Student: Which surface does this nanobody cover? The target is a response regulatory domain-containing protein from Bacteroidota: MSIVQIIRVALIDDHDLLRGELCKCLESFGFQTIFEAENGKVALAKMEKCDTMPDVCILDVNMPVMNGIETAKFIKEKYPMIKILGFSINDDESDVLRMLQSGIDGYILKGADPDELKAALHVLYNGGRYFSPGVKEMAEQYFRDVH

The starting nanobody is: DVQLVESGGGLVQAGGSLRLSCAASGFTVSSSNLYWGRQAPGKGREWVSGIYAGTGKTAYASSVKGRFTISRDNAKNTLYLQMNNLKPEDTALYYCVKAKGFLPPENFDNEEYAYWGQGTQVTVSS

Predicted complex (target, then binder):
């Protein structure tokens, strides 16, 4: 199969310069950024105006105004087909579990190699789940316990 | 084998200038987000400036904005910090930092997600 699917992403992160760097990195990998937002409130407002919805939201956990946990819950309730990739500096168990409970499809660490991010986006787009090695065991336990 | 070797520090009078260099090996300076940090005697580590790999954009702590300029020379694989109008409060050990992934400035001193040089001393006399 030679048909190439362009994965559409949204970037929801409160650090303006790093969010811009992430956008350029994603473009170099062949992803399309539909919108950027500095917090969950701005993200949700932009989603209401979108002609084309993202396939995956890359979502920071700690943001002012509306954090990643609140944002994930709202996106999953209103736009259940959109995949959510948590994107955080640390693997703190409380943050990871609350994001999982909010319905995220993956969680990667900001310190991870950018190729890990590329791989995670493809996995999520194709209906899978992806977790950085430091988060993976917690996530696997979570999904075992949910049923 | 990531290595970062700072140089160019020294003793300078207030109002003077210095240019710090950070020779990088084991990676290309254009492929990573790079920071300068500093640690004054008896104080914690302070982020000073950053340059971002893809966009090439730069950022500065408020205490140095307008006086310091970060830059890189891709051909020499070297990061620079031009420090003008130096003040006694700029006295510190200055570090070159390679951020892994998208490590933000507020976490620049997280040793799990960054590579650090040994530092070069800058002393500003009044």
């Amino acid at each position: 199969m030679s048909i190439v699917q362009i994965i559409r992403v949204a970037l929801i992160d409160d650090h303006d310069l790093l969010r811009g760097e992430l956008c350029k990195c994603l473009e170099s990998f062949g992803f399309q950024t539909i919108f950027e937002a500095e917090n969950g409130k701005v993200a949700l407002a932009k989603m209401e105006k979108c002609d084309t919805m993202p396939d995956v939201c890359i979502l920071d956990v700690n943001m002012p105004v509306m954090n990643g946990i609140e944002t994930a819950k709202f996106i999953k309730e209103k736009y259940p087909m959109i995949k959510i990739l948590g994107f955080s500096i640390n693997d703190d168990e409380s943050d990871v579990l609350r994001m999982l409970q909010s319905g995220i499809d993956g969680y990667i660490l900001k310190g991870a190699d950018p190729d890990e991010l590329k791989a995670a986006l493809h996995v999520l787009y194709n209906g899978g789940r992806y977790f950085s090695p430091g988060v993976k065991e917690m996530a696997e336990q979570y999904f075992r316990d949910v049923h | 084998d990531v290595q970062l070797v700072e140089s160019g520090g020294g003793l300078v009078q207030a109002g003077g200038s210095l240019r710090l260099s950070c020779a990088a090996s084991g990676f290309t300076v254009s492929s990573s987000n790079l920071y300068w940090g500093r640690q004054a005697p008896g104080k914690g580590r302070e982020w000073v400036s950053g340059i971002y790999a893809g966009t090439g954009k730069t950022a500065y702590a408020s205490s140095v904005k307008g006086r310091f300029t970060i830059s890189r020379d891709n051909a020499k694989n070297t990061l620079y910090l031009q420090m003008n109008n130096l003040k006694p409060e700029d006295t510190a050990l200055y570090y070159c930092v390679k951020a892994k992934g998208f490590l933000p400035p507020e976490n620049f001193d997280n040793e799990e997600y960054a590579y650090w040089g040994q530092g070069t001393q800058v002393t500003v006399s009044s």

Tutor: Numbering each chain sequentially, its CDR2 loop lies along the target helix bearing Leu17, Leu18 and Glu21. CDR3 reaches that helix too, plus the target's strand residue Phe87 and loop residues including Ile89, Lys110 and Gly111. Structures and binding outcomes here are all computer predictions, not measurements.

Student: Take F102M, P104Y and Y113M in CDR3. Phe102 contacts the target's Glu21, Leu22, Cys25, Phe87, Lys110 and Pro114; Pro104 meets Leu18 and Ile89; Tyr113 meets Gly111. Is this variant a weaker or stronger partner?

Tutor: Far weaker, by prediction, with no reliable placement. Losing the well-surrounded phenyl ring or the stiffening proline could explain it.

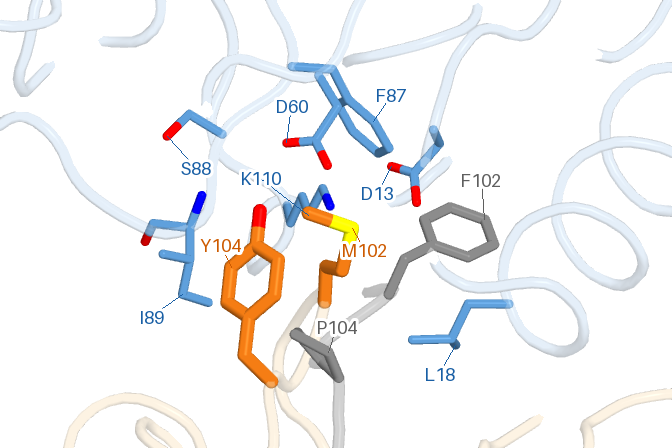
F102M and P104Y overlaid on the earlier pose near target Leu18, Phe87 and Ile89, with old side chains gray, new ones orange and target residues blue. Here and below, any dashes link polar atoms that lie close in one sampled model; the text counts only contacts that most of the models share.

Student: Do N33H, Y52M and P104E improve binding? Asn33 in CDR1 grazes the target's Leu18 and Glu21, Tyr52 in CDR2 covers Leu17, Leu18 and Glu21, and Pro104 meets Leu18 and Ile89.

Tutor: No, a large predicted regression, with no dependable pose. Glutamate may suit those greasy neighbours poorly, but the edits aren't separable.

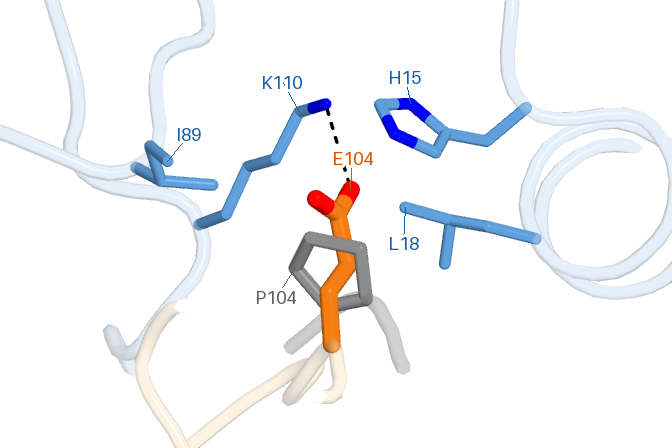
P104E beside target His15, Leu18 and Ile89.

Student: Lys100 and Tyr113 touch the target's Gly111, and Pro104 touches Leu18 and Ile89. What do K100D, P104L and Y113I do to the complex?

Tutor: They weaken it greatly in the model, leaving its arrangement uncertain. Every variant replacing Pro104 has fared badly, though always with other edits present.

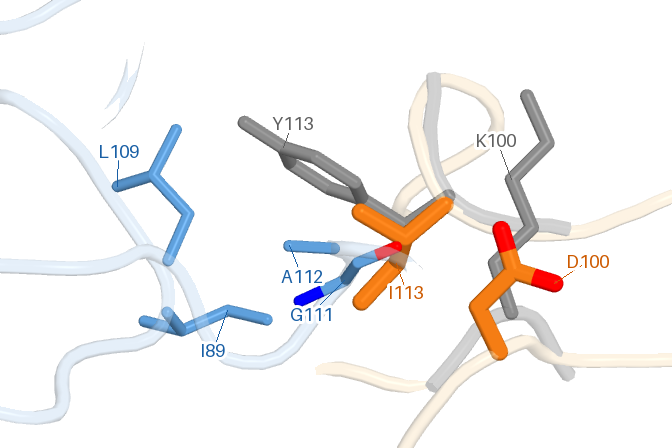
K100D and Y113I overlaid on the earlier pose near target Ile89 and Gly111.

Student: And Y52S, K100R and L103I? The old residues contact the target's helix, Gly111 and Ile89, respectively. Weaker or stronger?

Tutor: Much weaker, the prediction says, without a trustworthy pose. The CDR3 edits are conservative, so I suspect the lost ring at 52.

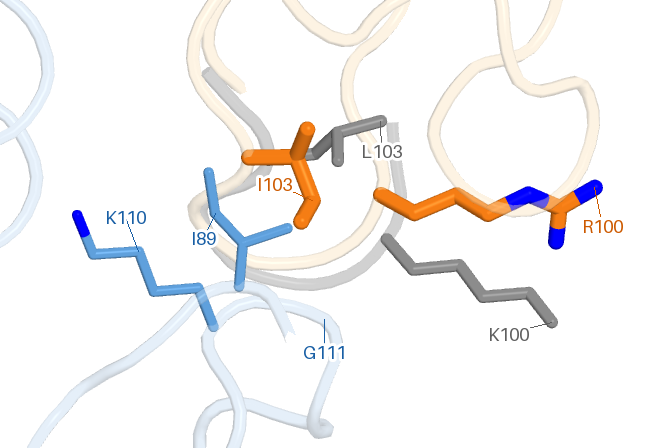
L103I and K100R near target Ile89, Lys110 and Gly111.

Student: Gly54's backbone hydrogen-bonds to the target's Glu21 and Lys24, Phe102 sits among Leu22, Cys25 and Phe87, and Tyr113 touches Gly111. Are G54R, F102L and Y113N an improvement?

Tutor: No, predicted binding falls steeply and no pose is convincing. Leucine may fill Phe102's space poorly, though either companion could contribute.

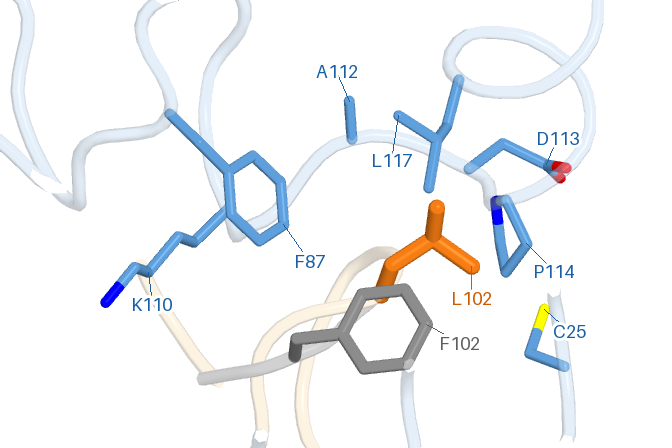
F102L overlaid on the earlier pose near target Cys25, Phe87 and Pro114.

Student: What about Y52F, L103I and Y113R, where the old residues meet the target's helix, Ile89 and Gly111, respectively?

Tutor: They strengthen the modelled complex, giving a new running best. Phe52 keeps the helix contacts, Ile103 adds the target's Lys110 and Gly111, and Arg113 shifts to Ile89, while the binder's Pro105 leaves His15. CDR3 may seat better, but no single edit can take the credit.

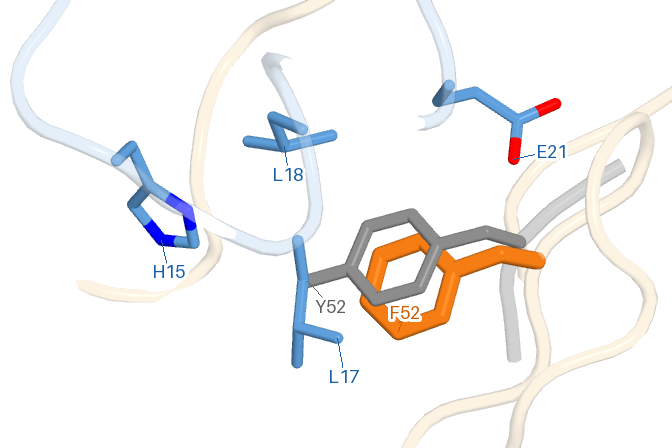
Y52F against target Leu17, Leu18 and Glu21.

Student: Gly101 in CDR3 only brushes the target's Lys110, Gly111 and Ala112. Is G101E a weaker or stronger partner?

Tutor: Predicted to be far weaker, with no credible pose. Probably a side chain won't fit there, or the loop needs glycine's backbone freedom.

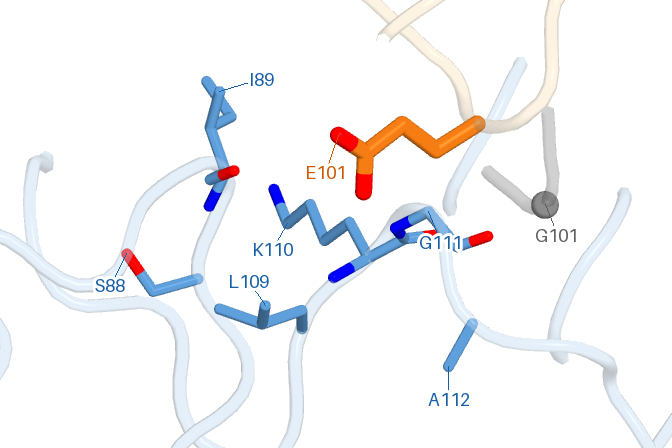
G101E overlaid on the earlier pose near target Lys110, Gly111 and Ala112.

Student: Gly54 now makes a backbone hydrogen bond to the target's Glu21. Does G54M improve binding?

Tutor: Yes, a predicted improvement, and it joins the running best. Met54 keeps that bond and lies against the target's Glu21, Lys24 and Cys25. Its flexible, nonpolar chain likely covers helix surface that glycine left bare.

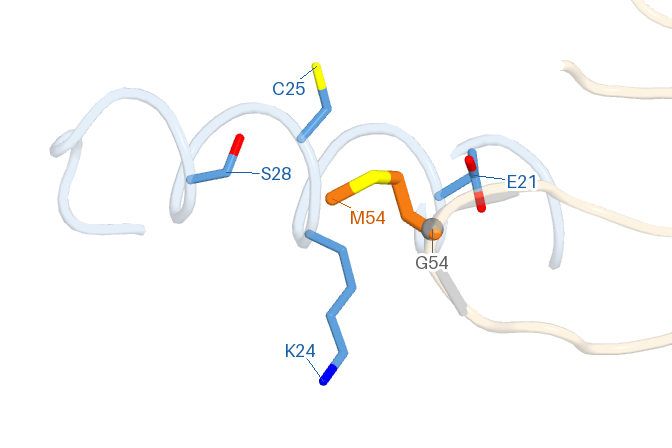
G54M beside target Glu21, Lys24 and Cys25.

Student: What do N33S, F52K and M54L do? Asn33 skims the target's Leu18 and Glu21, Phe52 covers Leu17 and Leu18, and Met54 has those new contacts.

Tutor: They sharply weaken the predicted complex, and its pose becomes doubtful. A charge replacing the ring against two leucines is a plausible cause.

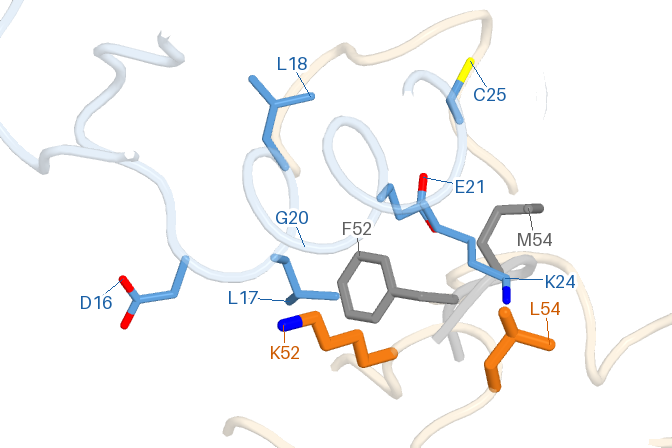
F52K and M54L near target Leu17, Leu18, Glu21 and Lys24.

Student: Next are F52Y and T55I. Phe52 rests on those leucines, and Thr55 hydrogen-bonds to the target's Glu21 through both backbone and side chain. Weaker or stronger?

Tutor: Stronger in the model, so both carry forward. Tyr52 regains Glu21 contact. Ile55 keeps the backbone bond and nestles against the target's Leu17, Gly20 and Glu21, although the binder's Ala53 loses its bond to Glu21. Added packing seems to outweigh the lost hydrogen bonds, but the edits aren't separated.

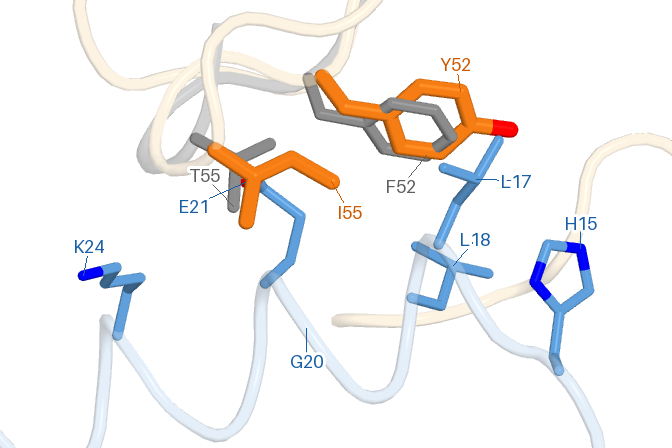
T55I and F52Y along target Leu17, Leu18, Gly20 and Glu21.

Student: Glu106 in CDR3 hardly reaches the target's His15. Is E106R an improvement?

Tutor: No, a predicted regression. Arg106 forms a salt bridge with the target's Asp14, but the binder's Arg113 loses Ile89. An exposed ion pair may not repay that lost packing.

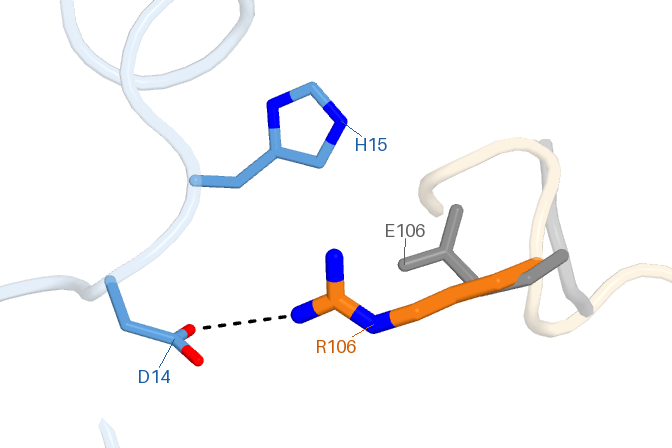
E106R near target Asp14 and His15.

Student: Tyr35 grazes the target's Leu18, Tyr52 covers the helix, and Asn107 touches Ile89. What do Y35N, Y52D and N107Q do?

Tutor: Computed binding drops heavily, with no secure placement. Aspartate at 52 would lose the ring's packing and might repel the target's Glu21, though the other edits may matter.

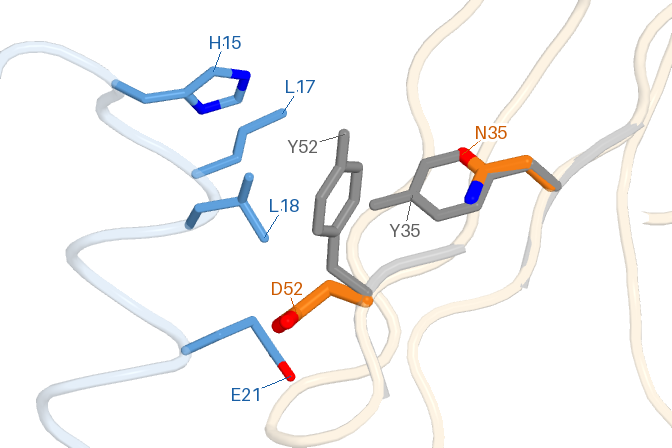
Y52D and Y35N overlaid on the earlier pose near target Leu17, Leu18 and Glu21.

Student: With Tyr52 on the target's Leu17, Leu18 and Glu21, is Y52N alone weaker or stronger?

Tutor: Far weaker, as modelled. Asn52 scarcely reaches Leu17 and Glu21, while the binder's Asn33 loses Glu21 and Ile55 loses Leu17. The ring apparently supports its neighbours' contacts too.

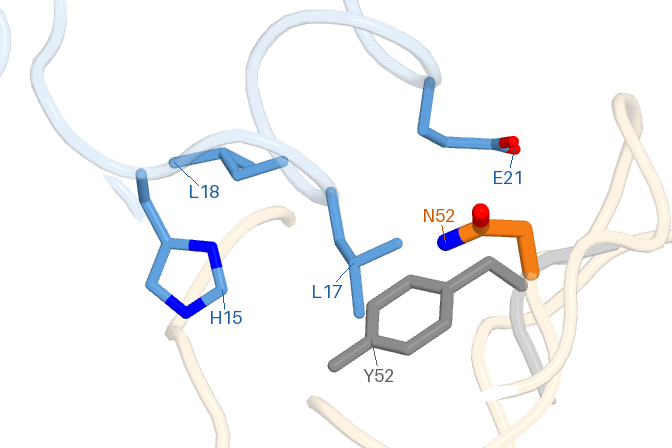
Y52N facing target Leu17, Leu18 and Glu21.

Student: Ile103 currently touches the target's Lys110 and Gly111. Does reverting it with I103L improve binding?

Tutor: No, predicted binding worsens. Leu103 adds Ile89, but the binder's Arg113 loses that residue and Pro104 loses His15. Isoleucine's branching near the backbone may position the loop better.

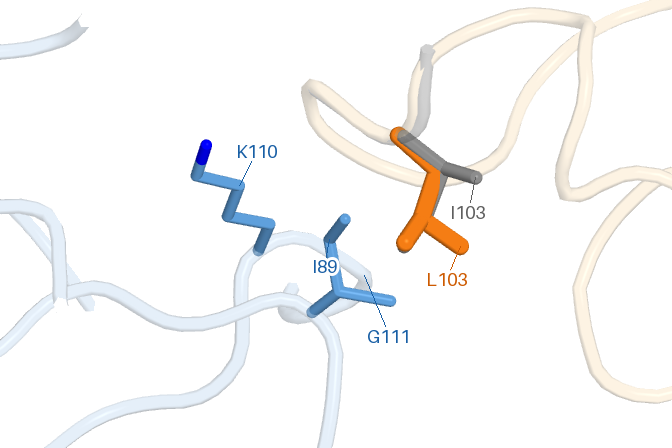
I103L beside target Ile89, Lys110 and Gly111.

Student: What do Y52F, K57H and K100Q do? Tyr52 covers the target's helix, Lys57 meets Leu17, and Lys100 meets Gly111.

Tutor: They greatly weaken the predicted complex, leaving no reliable pose. Phe52 was tolerated earlier, so suspicion falls on replacing one or both lysines.

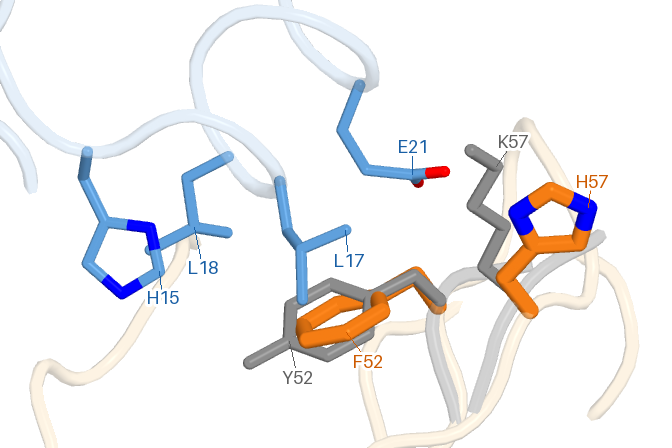
Y52F and K57H overlaid on the earlier pose near target Leu17, Leu18 and Glu21.

Student: Consider Y52G and E106Q, with Tyr52 on the target's helix and Glu106 skimming His15. Weaker or stronger?

Tutor: Much weaker, by prediction. Gln106 still skims His15, and Gly52 makes little contact. The binder's Ala53 and Gly56 gain backbone bonds to Glu21 and Ile55 reaches Lys24, but Asn33 and Met54 lose packing against Glu21, and Ile55 leaves Leu17. The new bonds seemingly cannot replace the ring.

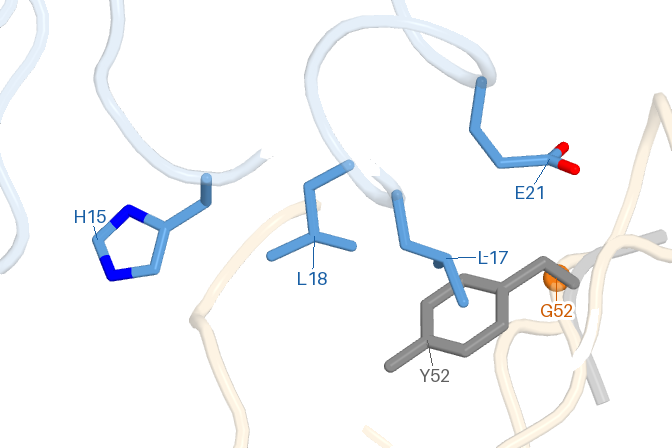
Y52G facing target Leu17, Leu18 and Glu21.

Student: Which design is best overall?

Tutor: The one carrying G54M, T55I, L103I and Y113R, with a confidently modelled interface and far better predicted binding than the start: DVQLVESGGGLVQAGGSLRLSCAASGFTVSSSNLYWGRQAPGKGREWVSGIYAMIGKTAYASSVKGRFTISRDNAKNTLYLQMNNLKPEDTALYYCVKAKGFIPPENFDNEERAYWGQGTQVTVSS

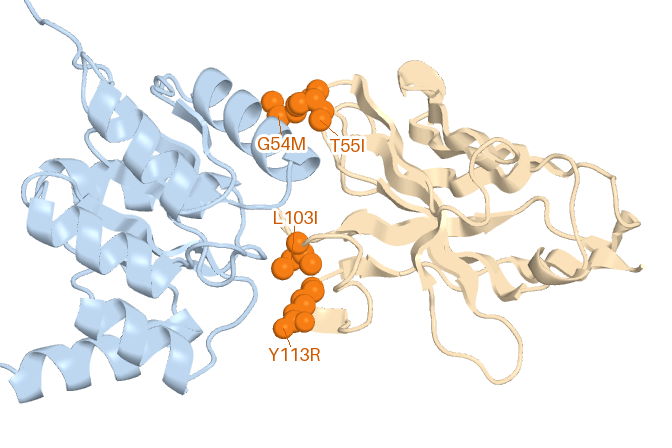
The whole final complex, target pale blue and binder pale orange, with side chains differing from the start as orange spheres.

Student: So what does this target want from a binder?

Tutor: The predictions favor nonpolar cover for its helix: an aromatic ring at binder position 52 over Leu17 and Leu18, methionine at 54 against Lys24 and Cys25, and isoleucine at 55 beside Gly20, with backbone hydrogen bonds to Glu21.

In CDR3, they favor glycine at 101 and isoleucine at 103. The best design also has Phe102 among the target's Leu22, Cys25 and Phe87, its backbone bonded to Lys110, with Pro104 and Arg113 against Ile89. Those three, like the binder's Lys57 and Lys100, are worth keeping, although none was changed alone.

They argue against small or charged residues at 52, glutamate at 101, and arginine at 106, whose salt bridge comes with lost packing elsewhere.